# Side-chain recognition between a minibinder and a Streptomyces FCD domain-containing protein

The target is an FCD domain-containing protein from Streptomyces.

Target sequence: MAAADAVRRVRRLAEVDPDAHQERLARALAHSAKISLDAGHDLRTALSAVAEAEELYLILAEESRSNIAAYAPYFQTALDLHADILEPLGRTTEAGALRRLRRTGDPTEVRRMILRGR

Starting minibinder: EEEEEEEEDLELMKELIEEYKKNPSFEVFFAFLLARRRRRRRYRRLGRKAKTLDNYEDLLALIIEKFEEEGMTLEEILEELIEEVEEEEEQ

Computed backbone of the complex, before any changes:
Amino acid sequence: MAAADAVRRVRRLAEVDPDAHQERLARALAHSAKISLDAGHDLRTALSAVAEAEELYLILAEESRSNIAAYAPYFQTALDLHADILEPLGRTTEAGALRRLRRTGDPTEVRRMILRGR
Amino acid sequence: EEEEEEEEDLELMKELIEEYKKNPSFEVFFAFLLARRRRRRRYRRLGRKAKTLDNYEDLLALIIEKFEEEGMTLEEILEELIEEVEEEEEQ
Repeated sequence: MAAADAVRRVRRLAEVDPDAHQERLARALAHSAKISLDAGHDLRTALSAVAEAEELYLILAEESRSNIAAYAPYFQTALDLHADILEPLGRTTEAGALRRLRRTGDPTEVRRMILRGR
Repeated sequence: EEEEEEEEDLELMKELIEEYKKNPSFEVFFAFLLARRRRRRRYRRLGRKAKTLDNYEDLLALIIEKFEEEGMTLEEILEELIEEVEEEEEQ
């Protein structure tokens, strides 16, 4: 409940002043989703929250012309959380796909691509 | 100006996939997503109807589907996204 209240308050602030609060909203959404995952309830709300956080990191990166590298790790962390939420919802293959996406550029994933292409 | 910026975004997408082919990295993929997102926004402001998916959630669902059902690599998926944009430009 406290995390959901924090999201609501930060959302109202971000609606008035996105430049000042939009990154804070993305973090609050991700935090709320993590809490729900750890508690094992409200998982569909958590899924929506983490998806919104993902898109907010894209928006933040767009507005921050030279900070792509700064927001990519947050987006990756959100994708990991997204996959973790899908597991208890029984959507294991989707979780695996998101983890593949998140791991693009990892040495293991690059090696897998080389072996496929020969 | 809007058309010039749209063309710059498409050229950036093409440059990024070529870089991705040489050095796959999450940062290059992330930059591709940003360029595509910016192009879609400008394309809509020009009143054009896009063939490719506009919103993030539908794009993510498409990527998941291509991974799971078609066994595609991310490189192949990004190539298809560019091909769809090029088909839009030709029509």

Nothing here was measured: all structures and all effects on binding are computed predictions.

## Round 1: S25T and F26K

Together these swaps are predicted to be very harmful. In the starting design, loop residue Ser25 only grazes the target. Its neighbor Phe26, on helix 2, rests against target Ala72, Phe75, Gln76, Leu79, Arg102 and Thr104, and forms a main-chain hydrogen bond with Thr104.

The variant cannot be placed reliably, so its contacts are unknown. Putting a charged lysine into a largely nonpolar site is the likelier cause. The starting design remains the parent, the design on which the next swaps are made.

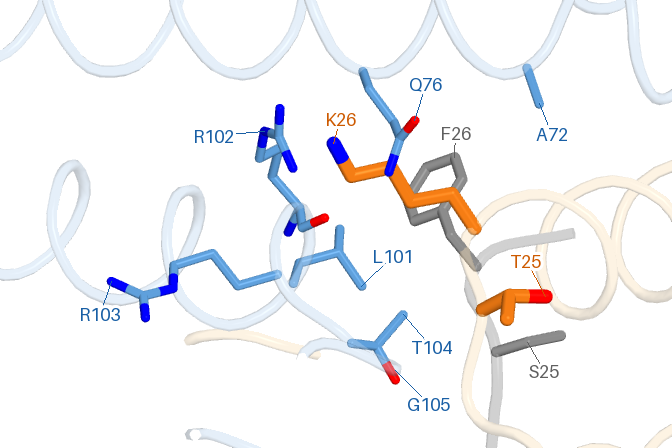
F26K and S25T, laid onto the parent's pose near target Ala72, Gln76 and Thr104, with old side chains gray, new ones orange and target residues blue. Each close-up shows one of several predicted models, with close polar atoms joined by dashes; the text counts only contacts that most of the models share.

## Round 2: S25Y, F30L and E68A

The modelled interface deteriorates sharply. The parent's Phe30, on helix 2, nestles among target Leu58, Ala61, Ile68, Tyr71, Ala72 and Phe75, while its Glu68, on helix 3, lies against target Thr93 and Ala97.

Again no trustworthy pose emerges. Leucine may underfill the ring's hydrophobic site, but the bulky tyrosine at 25 or the shortened side chain at 68 could share the blame. The parent stays.

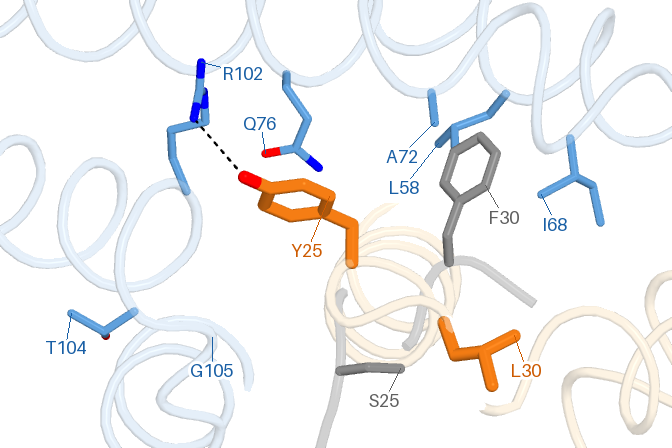
F30L and S25Y, with target Leu58, Ile68, Ala72 and Thr104.

## Round 3: L34V, F67M and L74I

This trio is predicted to be helpful. Each new side chain keeps its predecessor's partners: Val34 on helix 2 meets target Leu58, Ala61, Glu62 and Ile68; Met67 on helix 3 meets target Ala97, Arg100 and Leu101; and Ile74 on helix 4 meets target Leu101 and Thr104.

Nearby, binder Phe30, Ala31 and Arg37 newly reach target Tyr57, Ile68 and Ile59, respectively, although binder Leu33 leaves target Leu58 and a backbone hydrogen bond from binder Met72 to target Arg100 disappears. Reshaping these nonpolar side chains may let helix 2 settle more snugly, but no single swap can be credited. The variant becomes the parent.

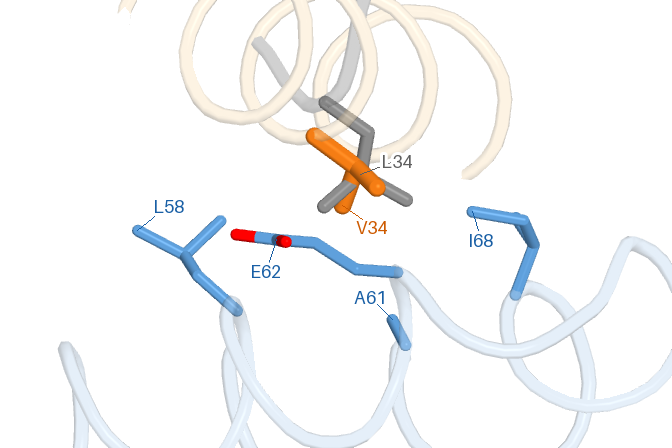
L34V beside target Leu58, Ala61, Glu62 and Ile68.

## Round 4: F26L, R37V and Y56F

A large deterioration of the modelled interface follows, and the binder shifts. Leu26 still touches target Phe75, Gln76 and Leu79 but gives up Arg102 and Thr104, and its backbone hydrogen bond moves to Arg103. Val37, on helix 2, cannot form the arginine's salt bridges to target Glu55 and Glu62. Phe56, on helix 3, preserves the tyrosine's packing but lacks the hydroxyl that bonded to target Glu54.

Packing and polar contacts suffer together, so their costs cannot be separated. None of the swaps is kept.

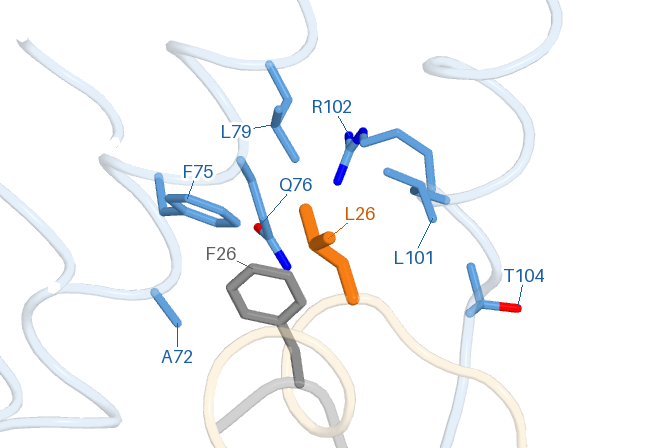
F26L among target Phe75, Gln76, Leu79, Arg102 and Thr104.

## Round 5: E1S and F29L

With these swaps the modelled interface improves. Position 1, at the binder's N-terminus, has no lasting target contact as either residue. On helix 2, Phe29 touched target Leu101, and Leu29 touches both Leu101 and Thr104, while binder Met67 loses contact with Leu101.

A smaller, branched side chain may fit this spot better than a flat ring, though the loss of a negative charge at the terminus could also contribute. Both swaps pass into the new parent.

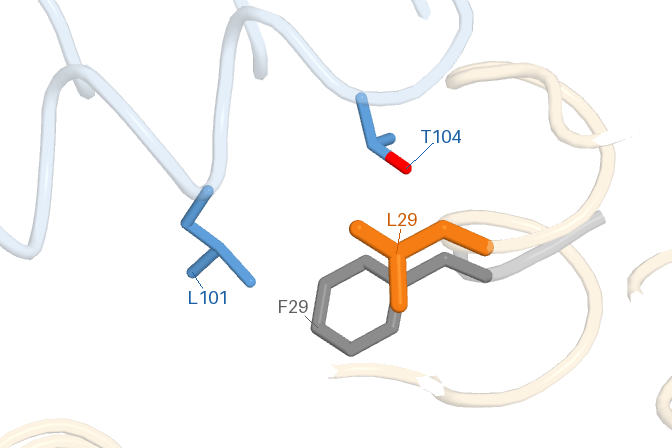
F29L next to target Leu101 and Thr104.

## Round 6: P24Q, V34E and E57Q

The combination is predicted to be severely harmful. Glu34 loses the valine's contact with target Leu58 and brings a carboxylate close to target Glu62, probably a poor match for a site that is both greasy and acidic. In the loop before helix 2, Pro24 only skimmed the target, whereas Gln24 hydrogen-bonds to target Arg103. Gln57, on helix 3, still touches target Ala51.

Binder Tyr20 and Phe26 both lose their hydrogen bonds to target Thr104, and new helix 1 contacts evidently do not compensate. The parent is retained.

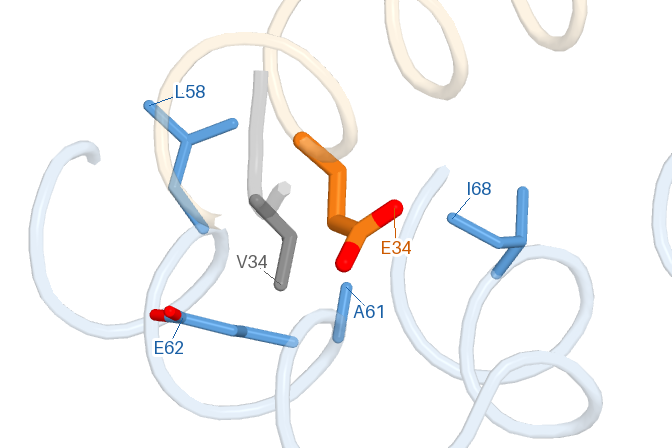
V34E with target Leu58, Ala61, Glu62 and Ile68.

## Round 7: I17A and E89L

These swaps are predicted to be harmless, with no clear gain. Position 17 on helix 1 and position 89 on helix 4 make no persistent target contact before or after, which probably explains the indifference. Neither is carried forward.

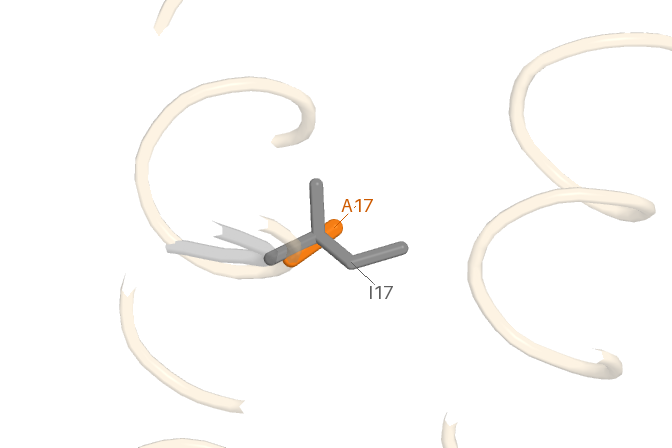
I17A, with no target residue close enough to be drawn.

## Round 8: A35I, N55S and V85A

The modelled interface is essentially unchanged. Ile35, on helix 2, just brushes target Ile68, which the alanine did not reach. Loop position 55 and helix 4 position 85 remain out of steady contact. A glancing touch at the rim seems to add little, and the parent stands.

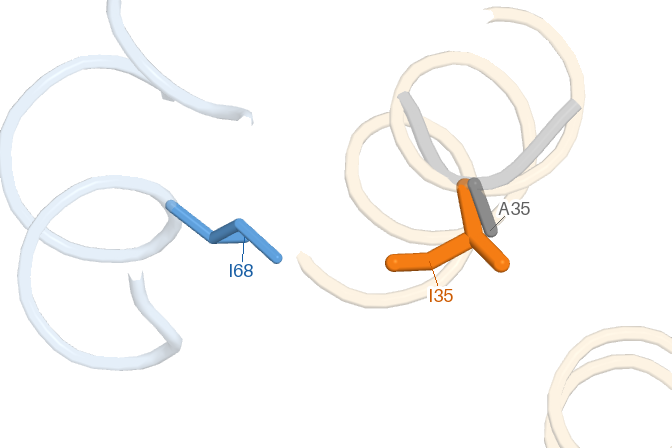
A35I near target Ile68.

## Round 9: Y20F, R37H and T52S

Here the prediction is that the swaps are harmless. Phe20, on helix 1, trades the tyrosine's hydrogen bond to target Thr104 for packing on the same residue. His37 gives up the arginine's salt bridges but hydrogen-bonds to target Glu55 and leans on Glu55 and Leu58. Loop position 52 stays clear of the target.

The replacement contacts may offset the lost ones, so neither the hydroxyl at 20 nor the salt bridges at 37 look indispensable. With no advantage to the variant, the parent continues.

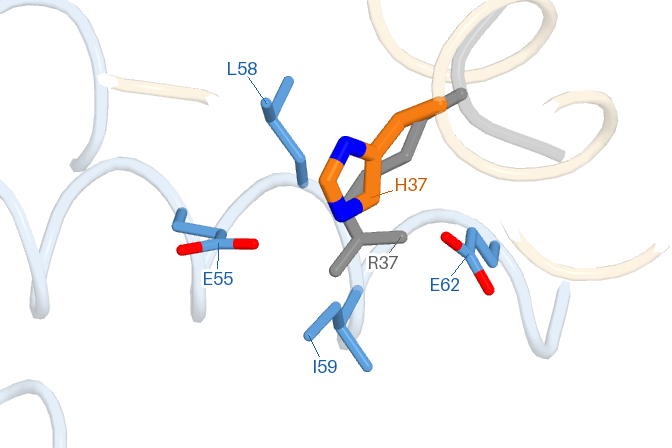
R37H facing target Glu55, Leu58, Ile59 and Glu62.

## Round 10: F26N, A31L and V34I

These three helix 2 swaps are predicted to be harmful. Asn26 hydrogen-bonds to target Gln76 and the Arg103 backbone, but abandons Ala72, Phe75, Leu79 and Thr104. Leu31 keeps the alanine's contact with target Ile68 and adds Ile114. Ile34, though larger than valine, no longer touches target Leu58.

The new polar bonds at 26 appear a poor exchange for the ring's hydrophobic packing, although the other swaps may matter too. The variant is dropped.

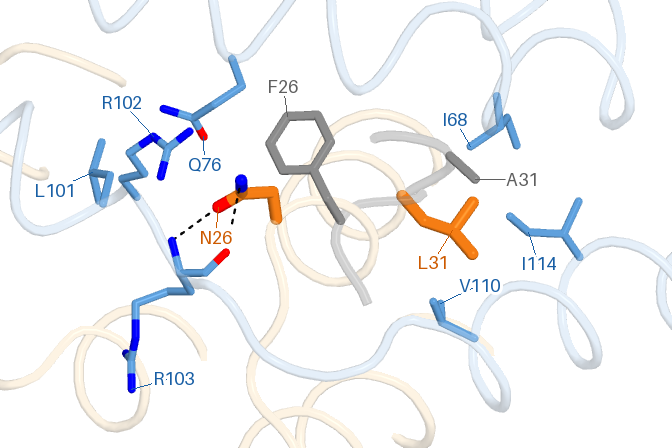
F26N and A31L, with target Ile68, Gln76, Arg102, Arg103 and Ile114.

## Round 11: E57H and E68Q

The modelled interface holds about level after these helix 3 swaps. His57 lets go of target Ala51. Gln68 loses the salt bridge to target Arg100 and the packing on Ala97 that glutamate has in the parent, but hydrogen-bonds to the backbone of target Thr93. Binder Met67 also regains target Leu101.

The charges at binder positions 57 and 68 therefore seem dispensable. The parent is unchanged.

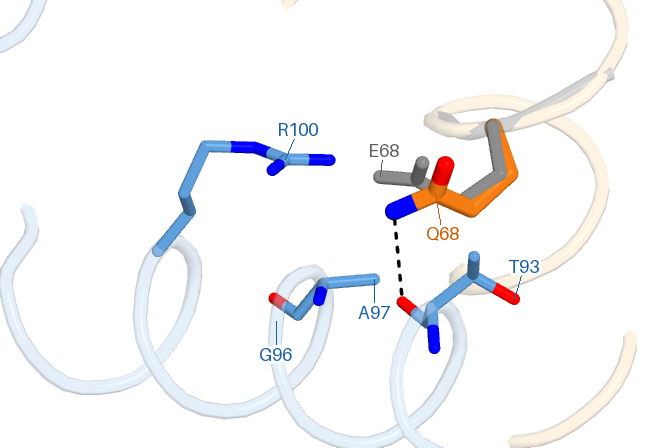
E68Q beside target Thr93, Ala97 and Arg100.

## Round 12: F26M, A31P and R37S

This time the modelled interface deteriorates. Met26 reaches target Gln76, Arg102 and Thr104 but misses Ala72, Phe75 and Leu79, and the main-chain bond to Thr104 is gone. Pro31 still touches target Ile68, though proline tends to strain a helix. Ser37 offers a hydrogen bond to target Glu62 in place of the arginine's salt bridges and packing.

Any of the three could be responsible, but methionine, like leucine, covers only part of the site that Phe26 spans. The swaps are discarded.

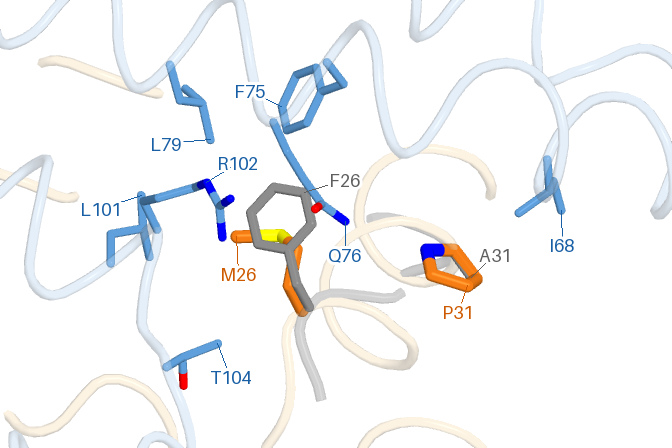
F26M and A31P, with target Ile68, Phe75, Gln76, Leu79 and Thr104.

## Round 13: F30L, L60Q and E68L

Harm is predicted for this set. Leu30 retains target Ala61, Ile68 and Ala72 but loses Tyr57, Leu58, Tyr71 and Phe75. On helix 3, Gln60 keeps the leucine's contact with target Leu98 and adds a hydrogen bond to Glu54. Leu68 packs on target Thr93, Glu94 and Ala97 without the salt bridge to Arg100.

Since that bridge was lost without penalty in round 11, suspicion falls more on the underfilled site at 30, or on a polar group at 60. The parent remains.

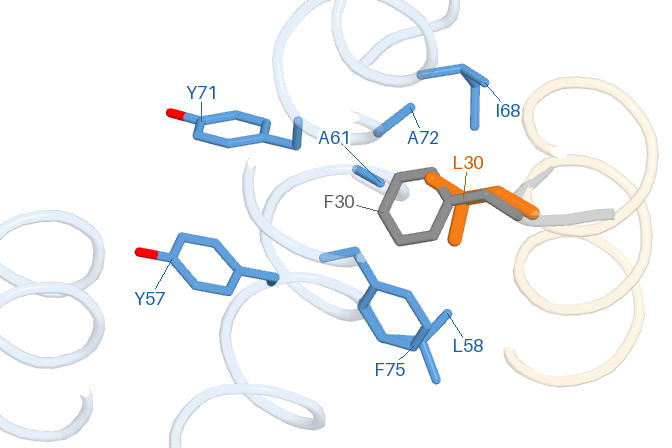
F30L among target Tyr57, Leu58, Ile68, Tyr71 and Phe75.

## Round 14: E27L, F30H and R38E

The modelled interface deteriorates, and the binder changes position. Of the phenylalanine's partners, His30 keeps only target Ile68. Also on helix 2, Leu27 loses the glutamate's contacts with target Ile68 and Ala69, and Glu38 loses the arginine's packing and hydrogen bond at target Glu62.

Histidine is probably too small and polar for the hydrophobic site, and the charge reversal at 38 may repel the target's glutamate. None of these is adopted.

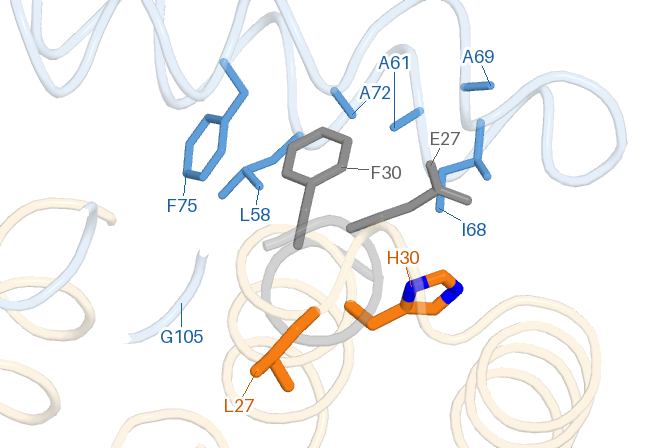
F30H and E27L, with target Leu58, Ile68, Ala69 and Phe75.

## Round 15: L12G, L33F and Y56R

The swaps are predicted to be harmful. Tyr56 hydrogen-bonded to target Glu54 and packed against Glu54, Glu55, Leu58 and Phe75, whereas Arg56 finds no stable partner despite the nearby acids. Phe33, on helix 2, touches target Phe75 as the leucine did. Position 12 makes no steady contact either way, though glycine may loosen helix 1.

Opposite charge alone seems unable to replace a well-seated ring. The parent is kept.

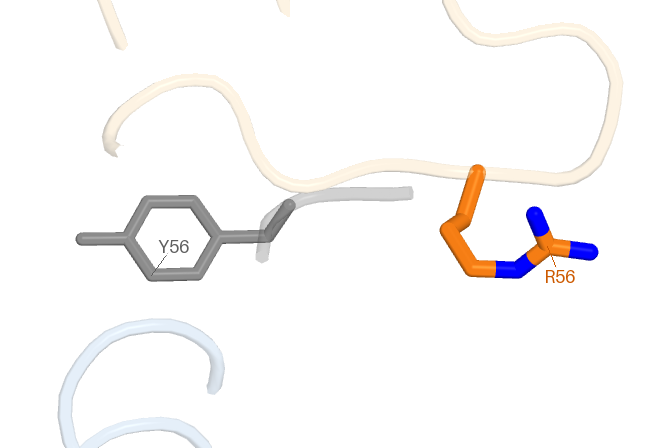
Y56R, with the old binder laid onto the new pose and no target residue close enough to be drawn.

## Round 16: F30L, R41H and I64K

Under these swaps the modelled interface deteriorates. Leu30 holds target Ala61, Ile68, Ala72 and Phe75 but not Tyr57, Leu58 or Tyr71. His41, on helix 2, loses the arginine's salt bridge to target Glu62. Lys64, on helix 3, keeps the isoleucine's packing on target Glu94, Ala97 and Leu98 and forms a salt bridge with Glu94, but sits near the like charge of target Arg91.

Reduced packing at 30 is again a plausible cause, though not an isolated one. The variant is set aside.

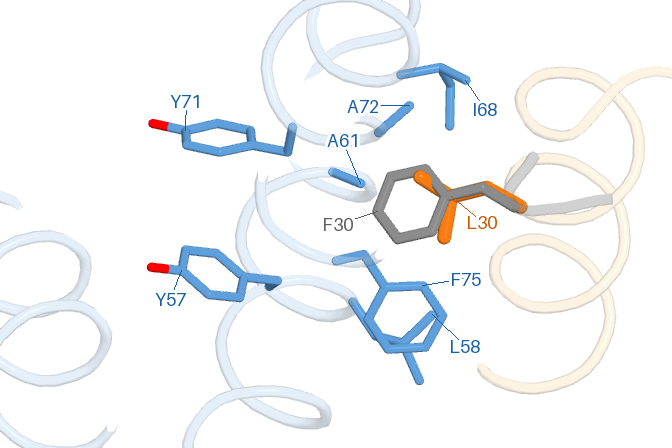
F30L with target Tyr57, Leu58, Ala61, Tyr71 and Phe75.

## The resulting design

The best design is the parent from round 5, carrying E1S, F29L, L34V, F67M and L74I. Its interface is modelled with confidence and improves on that of the start.

Final sequence: SEEEEEEEDLELMKELIEEYKKNPSFEVLFAFLVARRRRRRRYRRLGRKAKTLDNYEDLLALIIEKMEEEGMTIEEILEELIEEVEEEEEQ

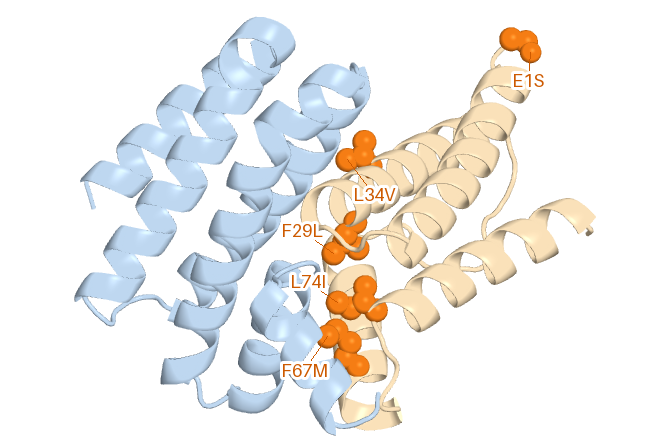
The final complex, with the target pale blue, the binder pale orange and side chains that differ from the start as orange spheres.

## What this target wants from a binder

The predictions favor phenylalanine at binder positions 26 and 30, flanking target Ala72 and Phe75. Every variant replacing either ring fares worse, although each carries other swaps too. Tyr56 also looks worth keeping, since it combines packing on target Leu58 and Phe75 with a hydrogen bond to Glu54.

Around these rings, the models favor moderately sized nonpolar side chains: valine at 34 against target Leu58 and Ile68, and Leu29, Leu60, Ile64, Met67 and Ile74 along the target helix bearing Ala97, Leu98 and Leu101. Binder Arg37, Arg38 and Arg41 complement the acidic patch at target Glu55 and Glu62, with histidine apparently tolerated at 37. Binder positions 20, 57 and 68 allow some variation, and the tolerated swaps away from the interface bring no clear gain.

The predictions argue against smaller or polar residues at 26 and 30, acidic residues facing target Glu62, and giving up hydrophobic packing for the prospect of a new hydrogen bond or charge pair.